Side-chain recognition between a minibinder and a bacterial acetyltransferase

The target, a bacterial acetyltransferase: MIKEVITVEYVRGDAKLSDAFARAGEILHQFNSAKYRDEDKKKLLLTELLGTVGENAHVEHNFHCDLGKNIHLGSNFYAGFNCTILDIAPVHIGDNCLIGPDVGIYTAGHNINPFDRHKTGHAKSICIGNNVWIGGHSTILAGITIGDGSIIAAGSVVTKDVPSNVVFAGNPAKEIKKI

The starting binder, 70 residues long: MSIYDMTEEELLEKFRELGFDPEAETPETRVVLSLHREAFEMRRRMLENGVGHPEKMFKWMIKVLEEIIK

Co-folded model of the target and the binder:
């Protein structure tokens, strides 16, 4: 599991970044428009979109991300409906992870002023270990590491690192149980 | 009986036999109540669409919930 947080600074309007958004947007449109059970097409599109993806990954419609190429998924990944991964900085998720519906995983740490042409932003990488279950409607904030075997209760906002083999719950999420 | 045949009521009764009190006002109770619904919905989706490893994943999800109850 990656322990060091990677910070990416970016400039609004950067052409390389804009091109990367357009690439992801086109692939995402195709993915989210695929027939519900056309799993071969969905798998092909995920492999094209993401940086890496292990075997037996499944992501429900609709999926959203900034870039795609900064997302690295292990094997046996499952994400429910409307998962959003904002991957301006890298997002790594290990093997056997389960993501409930409407989960947000956000590497962006600052609001970017939409009217400031020179506004910069900072994104911080997120690392999620193996055998993690993130309950629906949870939010994982920038720079967070979640250790192996941990559970994020539904409706939680994770604002600090989560150790291995614990249950975090609430907003802000706190350890409520060791498992 | 297959775990795929278990109803939500049957699961909650199994949890009650382990000491789970669905009326308790504790964080653990809230976590179990919310996540067991997710486990059933994920299982149903996996079975319906022929994806993932629904039996293995559901067994793992239930085992995790039992550990939270313990």

The site centred on a largely nonpolar patch formed by target L98, W133, I151 and A153, beside a loop containing target G135 and G136. One flank offered the aromatic rings of target Y36, Y78 and F81 among polar neighbours, and the other included target V167, I176 and K177. The binder covered this surface with its second and third helices and the loop between them. All structures and binding changes were computed, and none was confirmed by measurement. Each mutant was made from the incumbent, the best design up to that point, and compared with it.

1. With P27E and R45Q, both in helix 2, the predicted grip on the target was tighter than before. Binder R45 had hydrogen-bonded to target Y36; the shorter, neutral glutamine bonded to target Y78 instead and still lay against target F81. Binder E27 only brushed target I176, where proline had packed. Elsewhere, binder E38 settled against target W133, and binder I68 gained a backbone hydrogen bond to target K177. These adjustments may together explain the gain. The mutant became the incumbent.

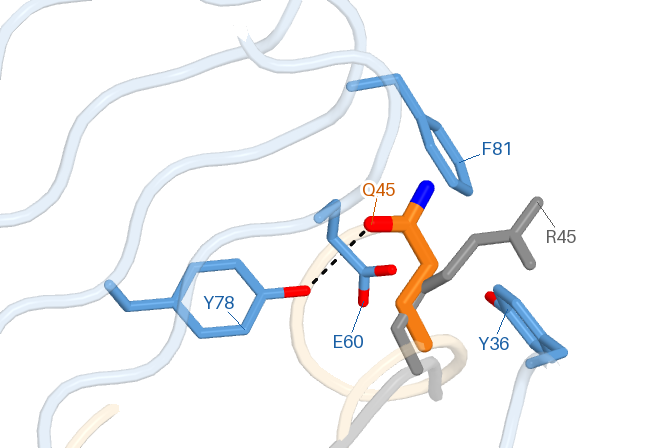
Binder R45Q near target Y36, Y78 and F81, with the old side chain gray, the new one orange and target residues blue. Dashes in these pictures mark polar contacts in a single prediction; the text goes by what most predictions agree on, which may be fewer bonds.

2. The D21N, E38D mutant lost much of its predicted affinity. Binder position 21, in a loop, made no lasting contact in either form. In helix 2, E38 had rested on target W133 and G135 while hydrogen-bonding to the backbone of target G136. Aspartate, one methylene shorter, kept the bond but not the packing, a plausible cause of the loss.

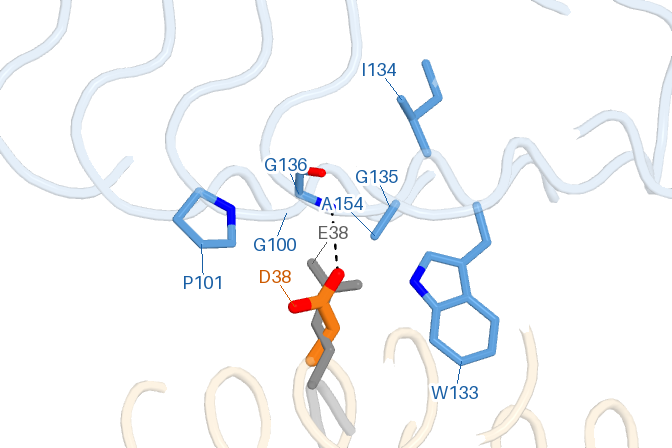
Binder E38D beside target W133, G135 and G136.

3. For L35V, E38S, V51S and H53N, the computed binding outlook was strongly negative. The complex could not be modelled reliably, so the new contacts were unknown. Smaller side chains may have withdrawn the packing of binder L35 and E38 on target W133, and of binder V51 on target E39 and H58.

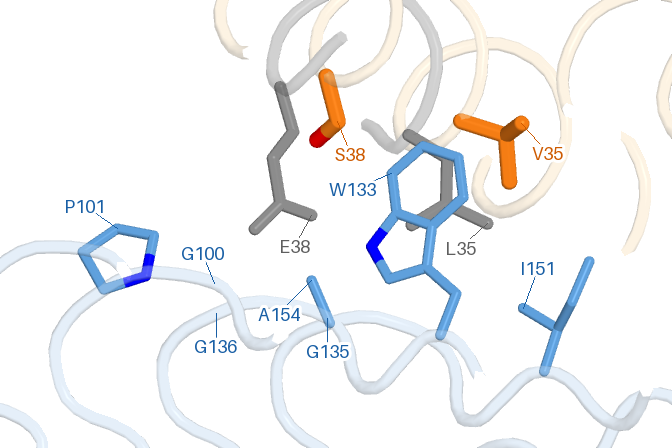
Binder E38S and L35V with target W133, G135, G136 and I151.

4. With S34R, L35M, E38D and E48R, all in helix 2, the modelled grip was looser. Binder R34 reached target A154, and binder M35 extended from target W133 to I151 and A153. Binder R48 exchanged a backbone hydrogen bond to target R37 for bonding and packing with target Y36, against which binder N49 no longer packed. The added contacts apparently could not offset the losses, which again included the packing at binder position 38.

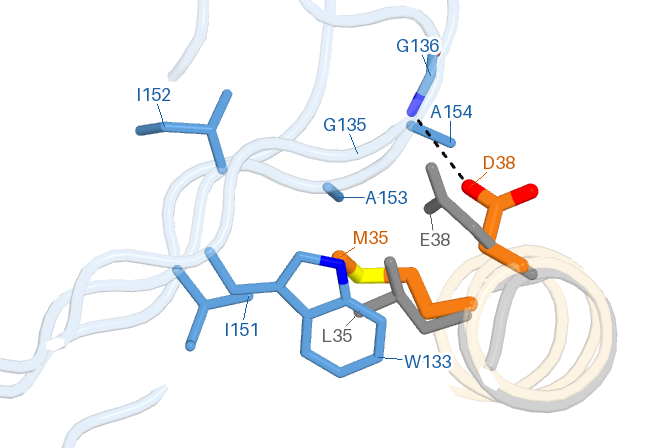
Binder E38D and L35M near target W133, G136, I151 and A153.

5. The E48Q, K70W mutant suffered a large predicted loss of affinity. Binder Q48 retained the backbone hydrogen bond to target R37. At the binder's C-terminus, tryptophan merely grazed target K177, with which lysine had formed a backbone hydrogen bond. A bulky ring thus found little to rest on, although these modest contact changes hardly explained so large a drop.

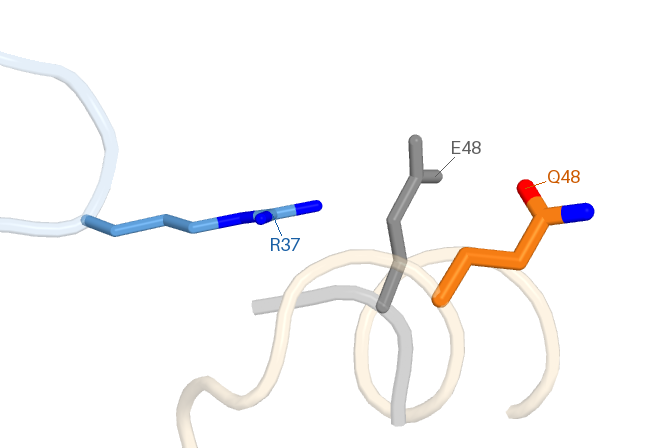
Binder E48Q beside target R37.

6. For E38D and H53F, the predicted outlook was strongly unfavourable. In the binder's connecting loop, H53 had only skimmed target N56 and N76, whereas phenylalanine lay against target L98. Despite that reasonable nonpolar pairing, binder D38 once more lacked the packing on target W133 and G135, which strengthened the inference that length mattered there.

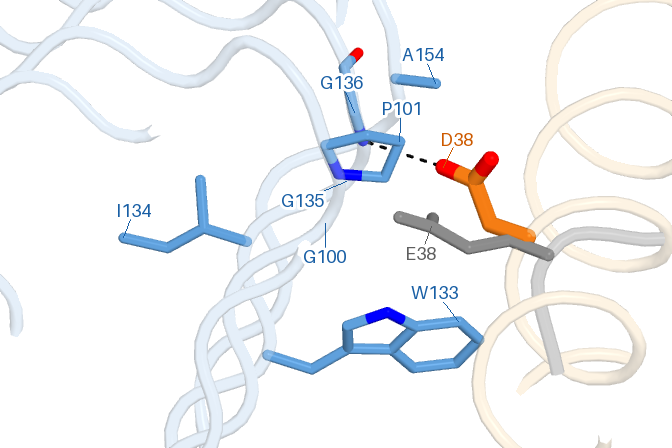
Binder E38D with target G100, P101, W133 and G136.

7. With V31F in helix 2 and V64I in helix 3, the computed grip was far looser. Binder F31 kept valine's contacts with target A153 and I176 and added target V167, while binder I64 stayed on target I151. Binder E38, however, lost its packing on target W133. The extra bulk may have shifted the helices enough to disturb the central fit.

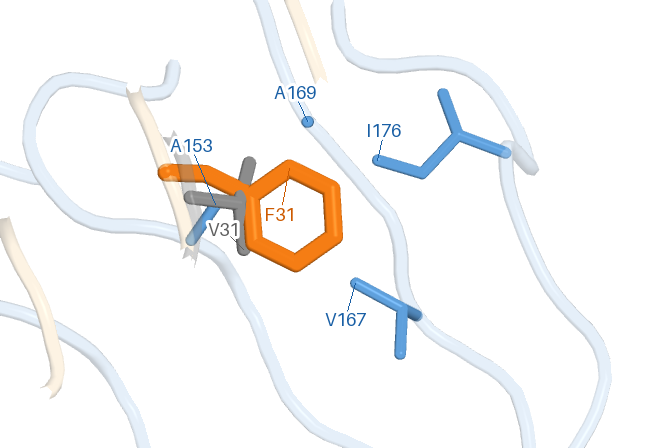
Binder V31F among target A153, V167, A169 and I176.

8. The V31A, M46V, V51E, M57F mutant was predicted to lose affinity heavily. Binder A31 scarcely reached target A153 and I176, binder V46 lost methionine's contact with target Y78, and binder E51 left target E39 and H58, perhaps through repulsion between carboxylates. In helix 3, F57 kept target L98 and traded target N76 for N96 and C97. Hydrogen bonds from binder E48 and N49 also vanished, suggesting that this whole flank had loosened.

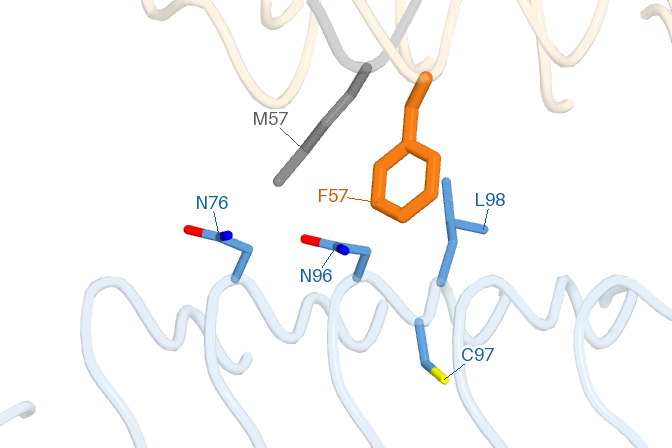
Binder M57F near target N76, N96, C97 and L98.

9. For A39L and V64T, the modelled outlook was markedly negative. In helix 2, L39 touched target W133 as faintly as alanine had. Binder T64 still met target I151, but brought a hydroxyl to a nonpolar partner. Binder E38 lost its packing on target W133, and binder E48 its backbone bond to target R37. Crowding, misplaced polarity or both could have been responsible.

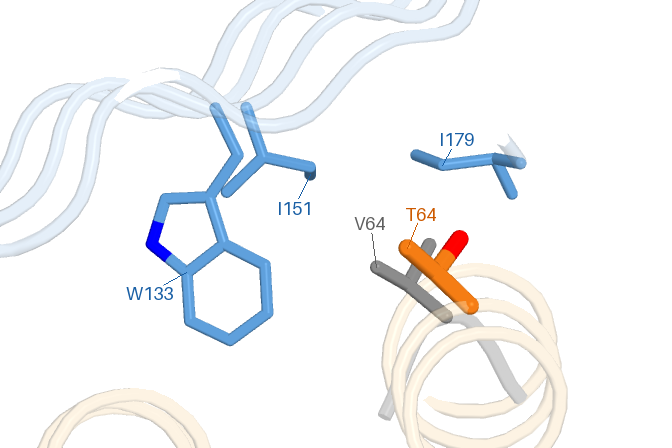
Binder V64T near target W133, I151 and I179.

10. With N49Y and V51Q, the predicted grip was much looser. At the end of helix 2, N49 had hydrogen-bonded to target Y36 and E60; tyrosine made only glancing contacts, probably being too large for this polar niche. Binder Q51 kept valine's contact with target E39 but lost target H58.

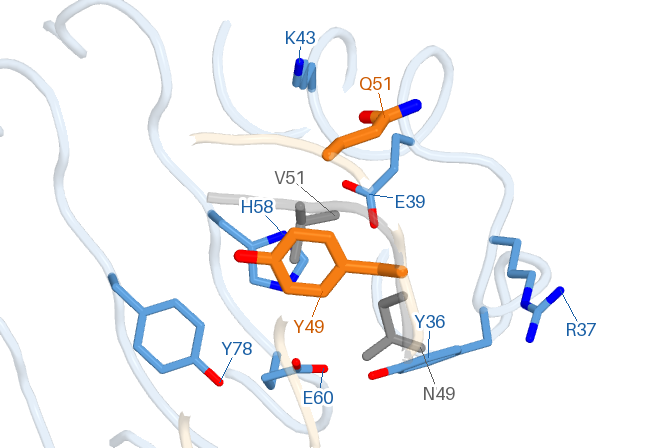
Binder N49Y and V51Q near target Y36, E39, H58 and E60.

11. The E48A, N49S mutant gained predicted affinity. Binder A48 preserved the backbone hydrogen bond to target R37, which needed no long side chain. Binder S49 gave up the hydrogen bond to target Y36 but still packed against that ring and bonded to target E60. No added contact explained the gain, though alanine's preference for helices and serine's compactness may have helped. This mutant became the incumbent.

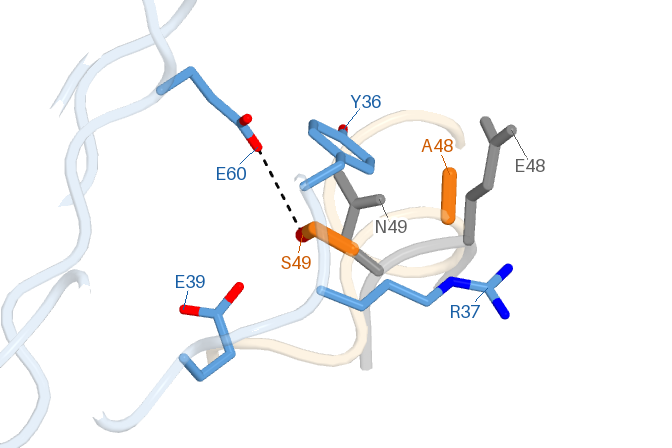
Binder N49S and E48A beside target Y36, R37 and E60.

12. For L65E and E67F in helix 3, the computed outlook was strongly negative, and no dependable binding arrangement emerged. Binder L65 had lain against target W133, while binder E67 had only brushed target K177 and I179. Placing a carboxylate at the nonpolar centre, where it would have to shed water, seemed the likelier cause.

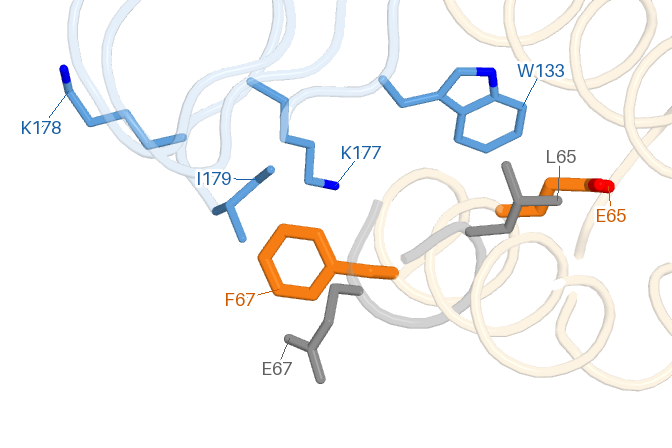
Binder E67F and L65E with target W133, K177 and I179.

13. With E27V, E38F, S49H and V51N, the expected grip was far looser. The binder's placement was too uncertain to assign contacts. Phenylalanine could not have reproduced the hydrogen bonds from binder E38 to target W133 and G136, and the substitutions at binder positions 49 and 51 may also have unsettled the polar flank.

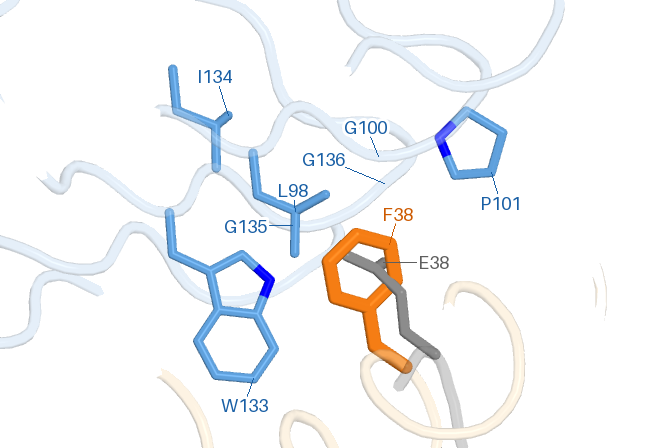
Binder E38F with target L98, W133, G135 and G136.

14. The S34D, L35F mutant lost predicted affinity. Binder D34, like serine, scarcely met target A154. Binder F35 kept target W133 and spread onto target G135, I151, I152 and A153. Meanwhile, binder V31 parted from target I176 and binder S49 lost its bond to target E60, so broader local packing may have cost the helix its fit at both ends.

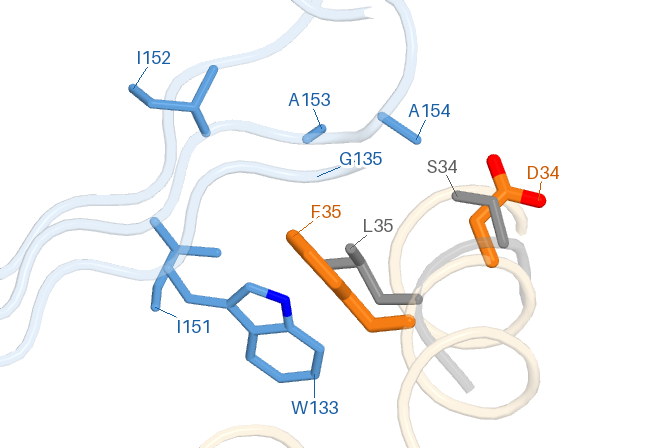
Binder L35F and S34D near target W133, I151, A153 and A154.

15. For R43F, L47K, H53Q and M57Y, the predicted outlook was positive. Binder positions 43 and 47 in helix 2 had no persistent target contact before or after, and binder Q53 gave up histidine's faint ones. Where binder M57 had packed only on target L98, tyrosine also engaged target N76 and Y78 and hydrogen-bonded to the backbone of target N56. A ring with a polar tip plausibly suited this mixed surface, although its contribution was not isolated. The mutant became the incumbent.

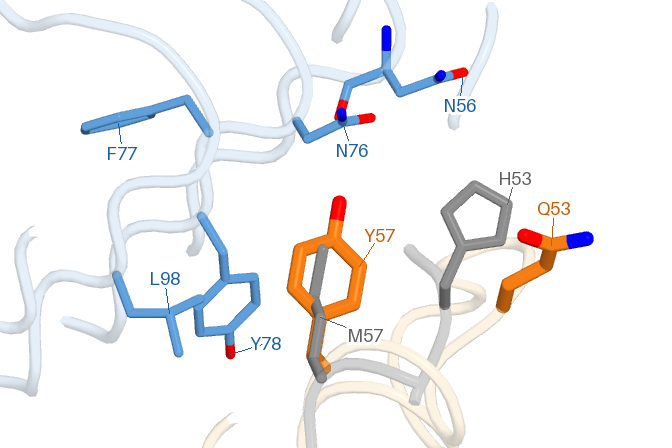
Binder M57Y and H53Q near target N56, N76, Y78 and L98.

The best design overall carried P27E, R43F, R45Q, L47K, E48A, N49S, H53Q and M57Y. Its interface was modelled with confidence, and its predicted binding was far better than that of the starting binder.

Its sequence: MSIYDMTEEELLEKFRELGFDPEAETEETRVVLSLHREAFEMFRQMKASGVGQPEKYFKWMIKVLEEIIK

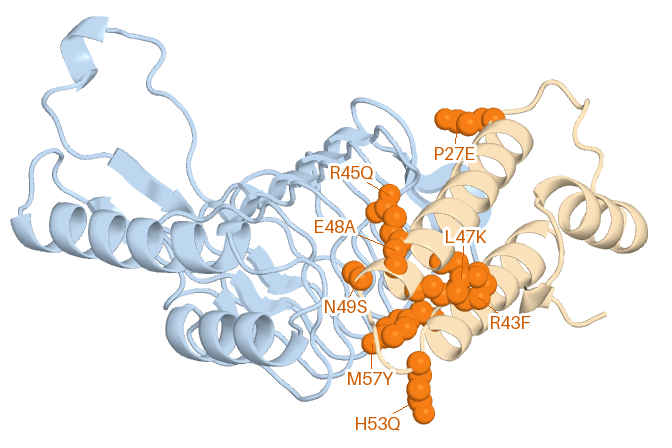
The final complex, with the target pale blue, the binder pale orange and side chains that differ from the start as orange spheres.

The predictions favoured a closely fitted nonpolar face, with binder L35, W60, M61, V64 and L65 around target W133, supported by binder V31 on target A153 and I176 and by binder M42 and M46 on target Y78. They favoured glutamate at binder position 38, long enough to pack on target W133 while bonding to the backbone of target G136. On the polar flank, the preferred binder combination was a neutral Q45, a small A48, a compact hydrogen-bonding S49, a nonpolar V51 and an aromatic, hydrogen-bonding Y57.

Because substitutions always came in groups, the cautions remained inferences. The predictions argued against shortening or replacing binder E38, replacing V51 with polar residues, adding polarity at binder positions 64 and 65, and adding bulk at positions 31, 35, 39, 49 and 70. Extra local contact generally brought no predicted benefit when the existing fit around target W133 was lost.